An aspartate on one helix of the target sits in the middle of this binding site, with a tyrosine, a tryptophan and an arginine from the binder all reaching toward it. The target is the Rho-binding antiterminator from Ignavibacteriota, and the design is a helical minibinder of 79 residues. Nothing here is measured in an experiment: structures and binding effects alike are computational predictions.

Target sequence: MEKEYKPIACGLYDELELRALRKQIVKLTFQNDKNENEIIECIIADLFSKTKTEFLKTNDGKIIRLDDVLELDGIIFNKNC

Starting binder: SERAVIRAIRREFNRLFRIARFLKRQGRFREGRAFYRYLLLEMVEILDRLSPAQRAVYERQWSALRNFYREWAREAADQ

Here is the predicted structure of the unmutated complex.
């Protein structure tokens, strides 16, 4: 069963959107489906919402919940608004 | 002057919110998304030119607009 979504901090949302708009290659650390920390380099293709949950999609089609993101280009993702 | 710029920021955000609310009432989410994304790029350029006091006002107004958009995006996804 998927955990309840906890919205990420307001300014962190902007960090993701800006990099997606600028098509930047980012270093993204996130907790994967096996509860393991995973690091990838990717381009964020889009941000979208579904069922009150916010997601990012990478160019290669990976879908990641924003509250599973741990770090973006050295920016730590562990504070709420 | 500092106060004149702050008043201009507040006036501009009042206008931006009226546009955002109008688009939401019409169900025009894709246009609202494009509007938000354009404003985000513009904000990055504007903040560099503001004093600390002006920046604080701008960022507070921006946070409210971002929250409006994020709530709308979640609502639209549920439709």
């Amino acid at each position: 069963m998927e955990k309840e979504y906890k919205p990420i901090a307001c300014g962190l949302y902007d960090e993701l959107e800006l990099r997606a708009l600028r098509k930047q290659i980012v270093k993204l650390t996130f907790q994967n489906d096996k509860n393991e920390n995973e690091i990838i380099e990717c381009i964020i293709a889009d941000l979208f919402s579904k069922t009150k949950t916010e997601f990012l999609k990478t160019n290669d089609g990976k879908i990641i919940r924003l509250d599973d993101v741990l770090e973006l280009d050295g920016i730590i993702f562990n504070k709420n608004c | 002057s500092e106060r004149a710029v702050i008043r201009a920021i507040r006036r501009e955000f009042n206008r931006l919110f009226r546009i955002a609310r109008f688009l939401k009432r019409q169900g025009r989410f894709r246009e609202g998304r494009a509007f938000y994304r354009y404003l985000l790029l513009e904000m990055v350029e504007i903040l560099d030119r503001l004093s600390p006091a002006q920046r604080a006002v701008y960022e507070r107004q921006w946070s409210a607009l971002r929250n409006f958009y994020r709530e709308w995006a979640r609502e639209a996804a549920d439709q």

That aspartate is the target's D14, met by binder residues Y36, W62 and R66. Binder helix 2 lays L40, L41 and V44 across the target's L18 and L21, while R33 and R37 form salt bridges with target D46 and E17. Helix 3 runs past target Y13 toward the loop carrying T51 and K52. Each trial mutates the current lead, the best binder so far.

Trial 1 makes A73D on helix 3 and comes out behind in the prediction. The alanine only grazes target S49, and the aspartate variant cannot be placed reliably. A charged group may be hard to accommodate so close to the target's strand.

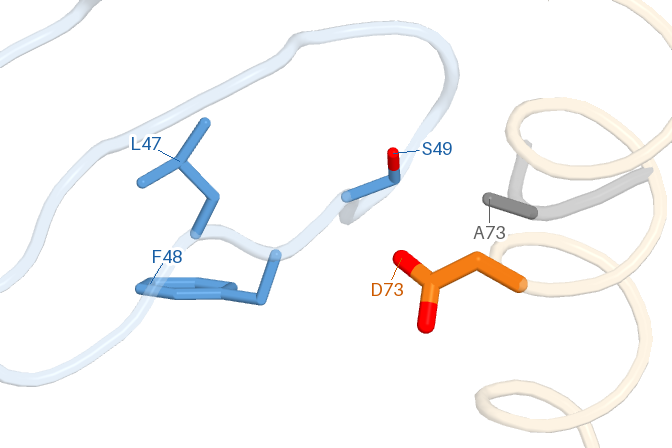
A73D near target L47, F48 and S49, with the old side chain gray, the new one orange and target residues blue. Each close-up shows one of several predicted models, with close polar atoms joined by dashes; the text goes by what most predictions agree on, which may be fewer bonds.

Trial 2 pairs F17E on helix 1 with A73E, and predicted affinity falls. The binder's F17 has no lasting contact with the target, and the variant has no dependable binding geometry. Charge at 73 is again suspect, though losing the phenylalanine could also unsettle the binder's fold.

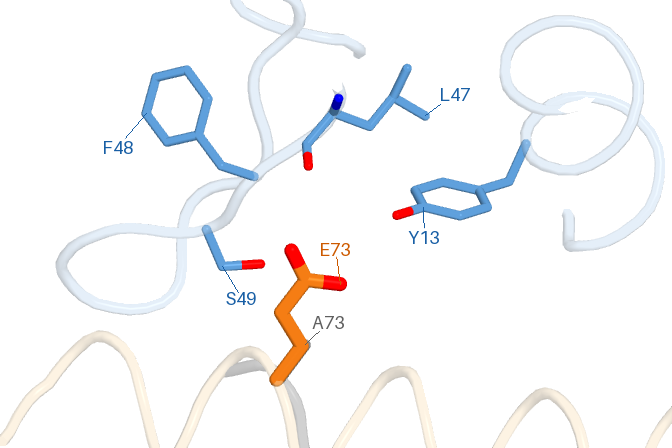
A73E beside target Y13, L47, F48 and S49.

Trial 3, Y36S with R66Y, is strongly disfavored by the calculation. Y36 hydrogen-bonds to target D14, while R66 forms a salt bridge with it, rests against C10 and Y13, and hydrogen-bonds to the C10 backbone. No trustworthy complex emerges, plausibly because D14 loses both partners at once.

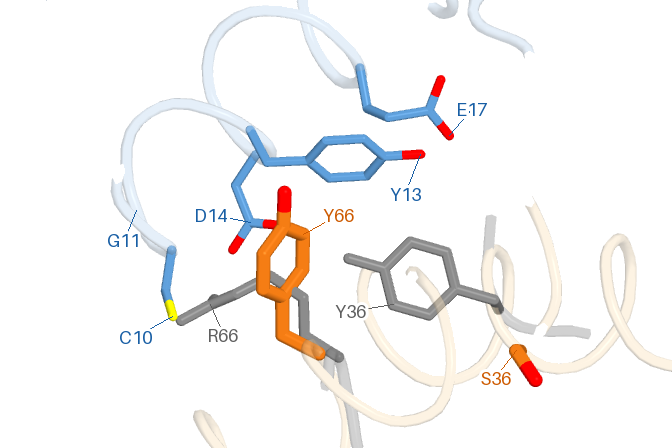
R66Y and Y36S laid onto the earlier design's pose, near target C10, Y13, D14 and E17.

Trial 4 combines R74M and D78E at the end of helix 3, and is predicted to bind more tightly. M74 gives up the arginine's salt bridge to target E54 but packs against Y5, K52 and E54. E78 trades a hydrogen bond to the target's T51 backbone for glancing contact. Methionine's flexible, nonpolar chain may suit the Y5 ring, though this trial cannot separate the mutations. Both enter the current lead.

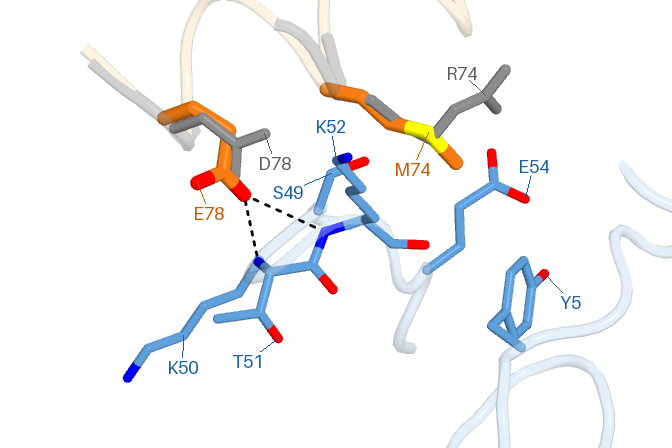
R74M and D78E with target Y5, T51, K52 and E54.

With R33H, trial 5 is expected to be a weaker binder. In the current lead, R33 pairs with target D46 and hydrogen-bonds to the L47 backbone. Histidine bonds to target E17 instead; shorter and mostly neutral, it is probably a poor partner for D46.

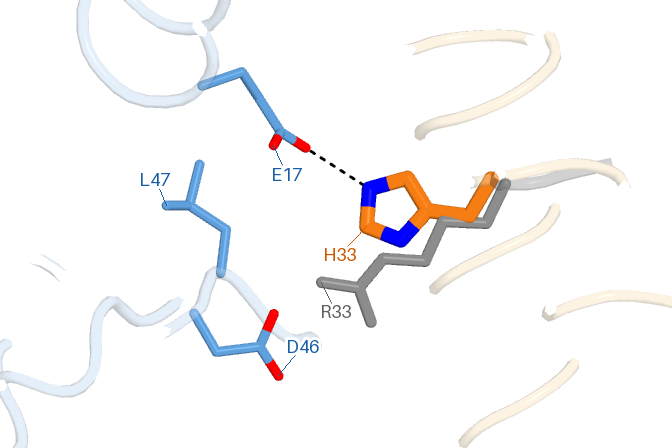
R33H among target E17, D46 and L47.

Trial 6 introduces L40A and M74D, and predicted affinity falls sharply. L40 normally lies against target D14, E17 and L18, and M74 against Y5, K52 and E54. The variant's placement is uncertain, but a gap under helix 2 and an acid beside E54 could each be costly.

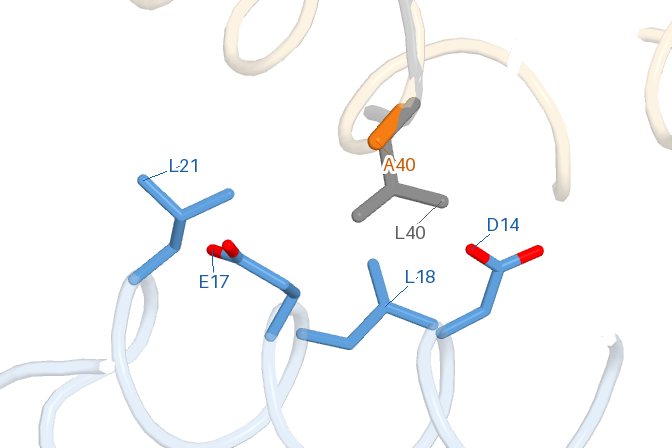
L40A laid onto the earlier design's pose, facing target D14, E17, L18 and L21.

Trial 7, R70I on helix 3, comes out far behind in the prediction. R70 hydrogen-bonds to the target's I8 backbone, leans on Y13 and forms a salt bridge with E54. Isoleucine keeps none of this. The binder also shifts, separating M74 from target Y5 and A77 from target S49, and breaking R66's hydrogen bond to target C10.

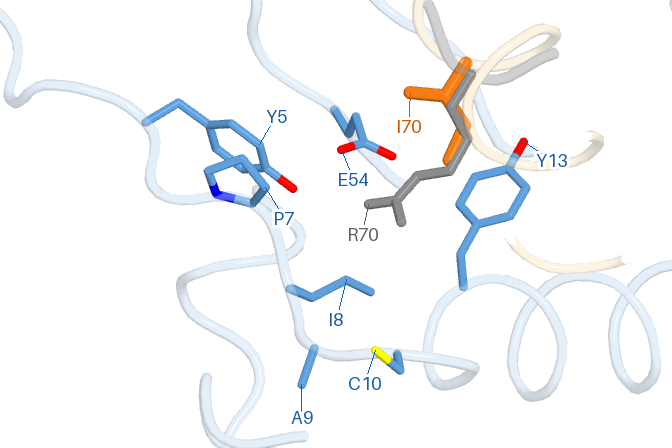
R70I with target I8, Y13, E54 and nearby residues.

Trial 8 puts M43R on helix 2 and N67R on helix 3, a pair favored by the calculation. The contacts do not explain why: residue 43 just brushes target D14 before and after, 67 loses its faint contact with target C10, and R33 loses its bond to the target's L47 backbone. Extra positive charge near an acidic surface may help. Both mutations are carried forward.

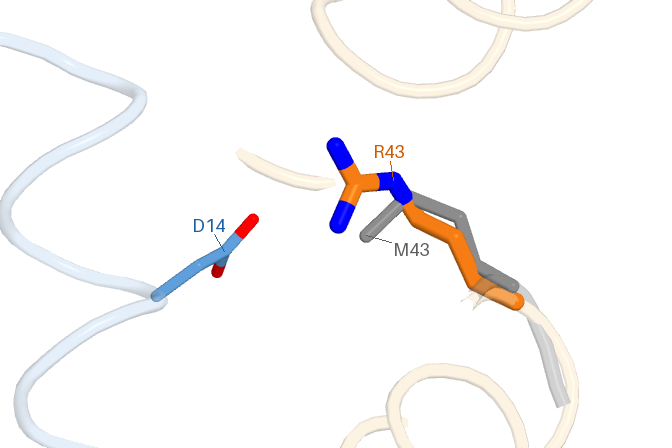
M43R beside target D14.

In trial 9, R70M is predicted to bind much more weakly. Methionine still lies against target Y13 but loses the links to I8 and E54, and added contacts from binder R33 and R37 do not compensate. Together with R70I, this suggests that the position needs arginine's charged, hydrogen-bonding tip.

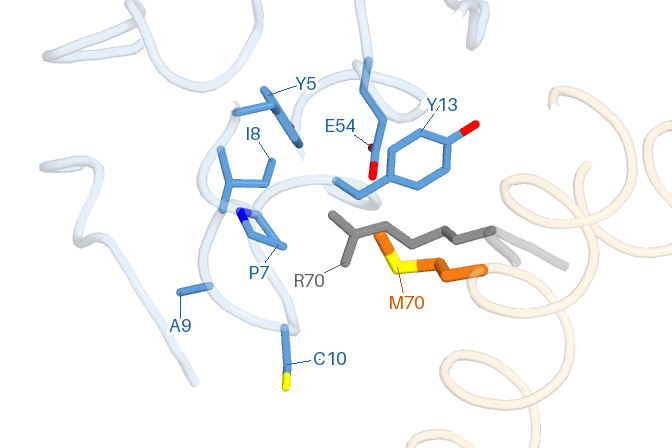
R70M with target I8, Y13, E54 and their neighbors.

Trial 10 tries R33H on the updated lead, and predicted affinity drops steeply. The arginine that paired with target D46 is gone, and this time no convincing bound arrangement is found. Histidine now trails arginine in two backgrounds.

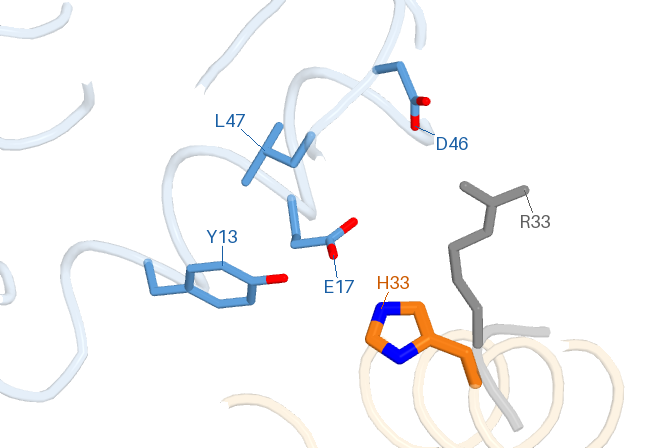
R33H near target Y13, E17, D46 and L47.

Trial 11 makes the reversion E78D, and predicted affinity is essentially unchanged. Where glutamate skims target K52, aspartate regains the T51 backbone hydrogen bond, and binder R37 picks up a salt bridge to target D46. The current lead keeps E78, but the tie points to M74 as the likely source of trial 4's gain.

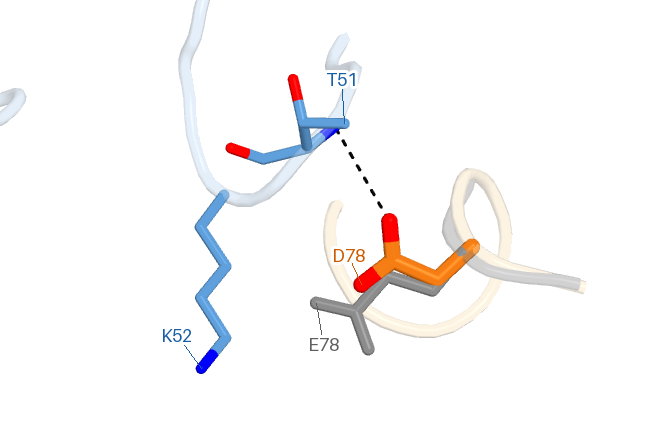
E78D next to target T51 and K52.

Trial 12, combining R37Y and A73K, is expected to be a far weaker binder. R37 had paired with target E17 and rested on L21, and the variant cannot be positioned with confidence. The lost charge at 37, crowding at 73, or both could be responsible.

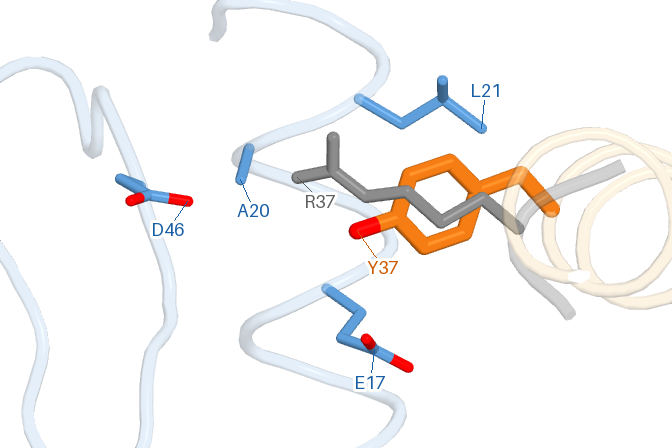
R37Y facing target E17, A20, L21 and D46.

Trial 13 tests W62Y on helix 3, and the calculation heavily disfavors it. Tryptophan's ring NH donates a hydrogen bond to target D14, which tyrosine hardly reaches. Binder Y69 also comes off target Y13, although R33 gains a salt bridge to target E17. Tyrosine can donate hydrogen bonds too, but its hydroxyl apparently sits poorly for this one.

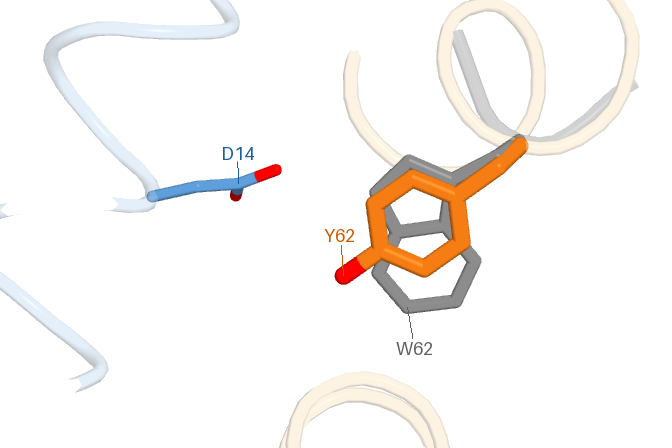
W62Y beside target D14.

With R33K in trial 14, predicted affinity rises. Lysine preserves the salt bridge to target D46 and recovers the hydrogen bond to the L47 backbone. Unlike histidine, it retains both reach and charge, and its compact tip may fit here better than arginine's. K33 joins the current lead.

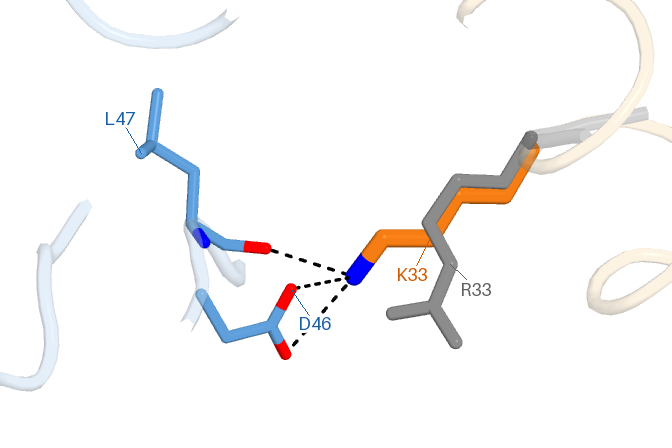
R33K with target D46 and L47.

Trial 15 brings R67S and M74R together and is predicted to bind more weakly. Neither residue at 67 holds a contact with the target, while R74 regains the salt bridge to target E54 at the expense of packing on Y5. That fits a preference for methionine, though the lost charge at 67 may contribute.

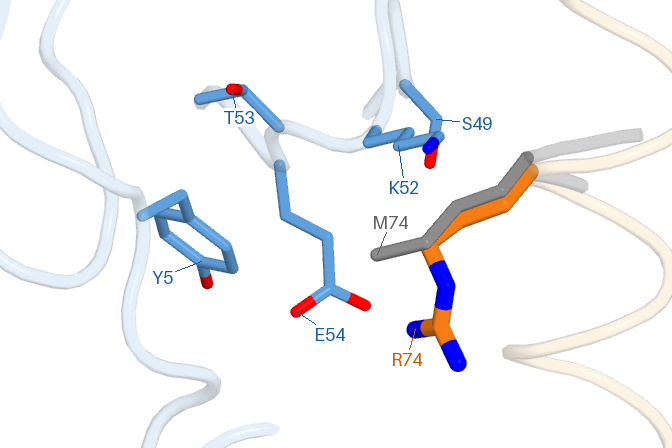
M74R among target Y5, K52 and E54.

Trial 16 returns to A73D and lands far behind in the prediction. As before, replacing the alanine beside target S49 leaves no reliable model of the complex. The intervening mutations have not made aspartate acceptable.

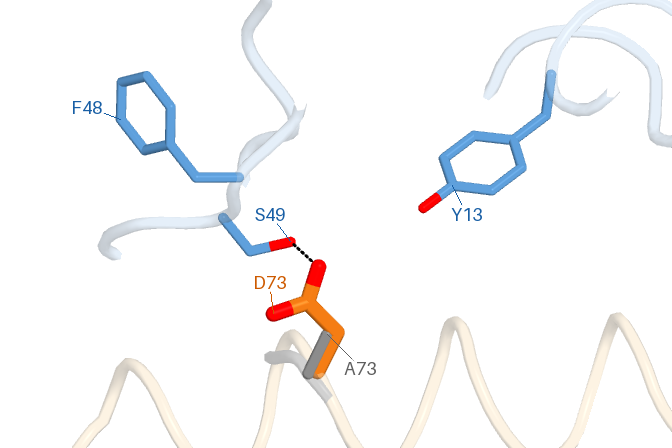
A73D near target Y13, F48 and S49.

Trial 17, A53L with M74A, is disfavored by the calculation. Binder position 53, early in helix 3, makes no persistent target contact either way. A74 loses the packing on target Y5, K52 and E54 and merely grazes S49, making it the likelier cause.

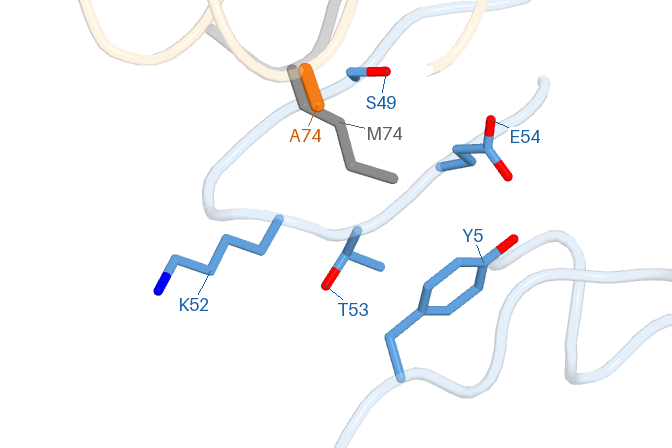
M74A with target Y5, S49, K52 and E54.

In trial 18, A73L is expected to be a weaker binder. Leucine makes only light contact with target Y13 and S49. Binder R66 gains packing on Y13, but K33 loses its bond to the target's L47 backbone. Since an uncharged replacement also loses, limited room at 73 may matter as well as charge.

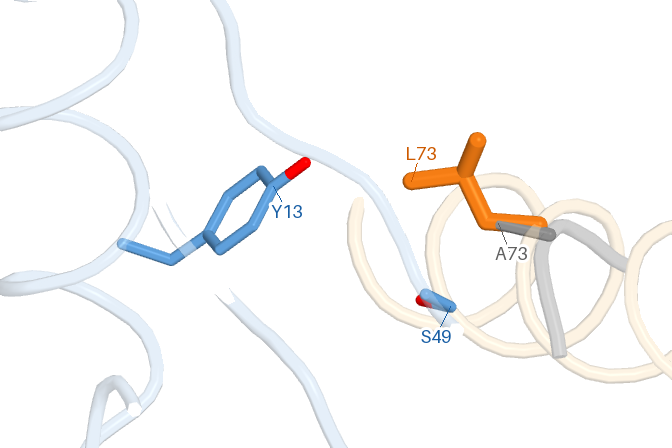
A73L beside target Y13 and S49.

Trial 19 makes Y36F on helix 2 and comes out ahead in the prediction. Removing the hydroxyl removes a hydrogen bond to target D14, and F36 has no stable target contact. Meanwhile R66 gains packing on target Y13 and a salt bridge with E17 while releasing the C10 backbone, and binder Y69 leaves Y13. The gain may therefore be indirect, through a better arrangement of R66. F36 is kept.

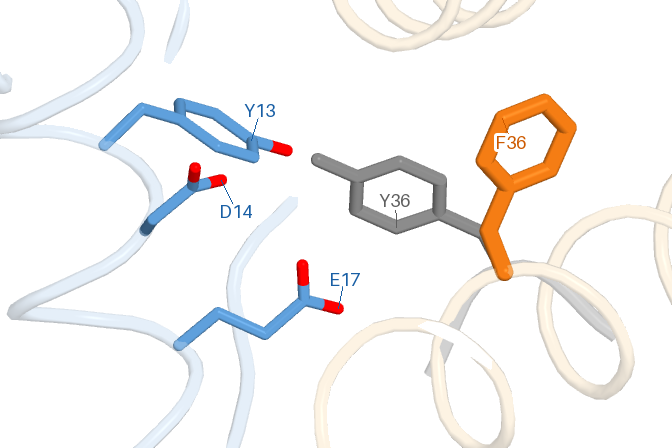
Y36F near target Y13, D14 and E17.

The overall best design is the one carrying R33K, Y36F, M43R, N67R, R74M and D78E. It is predicted to bind much more tightly than the start, with a confidently modelled interface.

Final binder: SERAVIRAIRREFNRLFRIARFLKRQGRFREGKAFFRYLLLERVEILDRLSPAQRAVYERQWSALRRFYREWAMEAAEQ

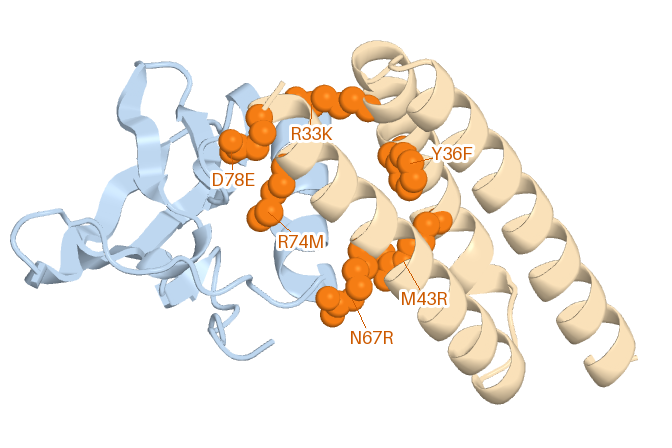
The final complex, with the target pale blue, the binder pale orange and side chains that differ from the start as orange spheres.

Against this target, the predictions favor positive charges and hydrogen-bond donors placed around a hydrophobic patch. On helix 3, that means tryptophan at 62 for target D14, arginine at 66 for D14 and E17, and arginine at 70 for I8, Y13 and E54. Methionine suits 74, where it can reach target Y5. On helix 2, lysine at 33 serves target D46 and L47, and phenylalanine is preferred to tyrosine at 36. Binder R37, L40, L41 and V44 cover the target's L18 and L21, though none is tested alone.

The predictions argue against enlarging or charging A73, putting a nonpolar residue at 70, and using histidine at 33 or tyrosine at 62. They also suggest judging each hydrogen bond in its setting: the one from 62 appears valuable, the one from 78 makes little difference, and the design fares better without the one from 36.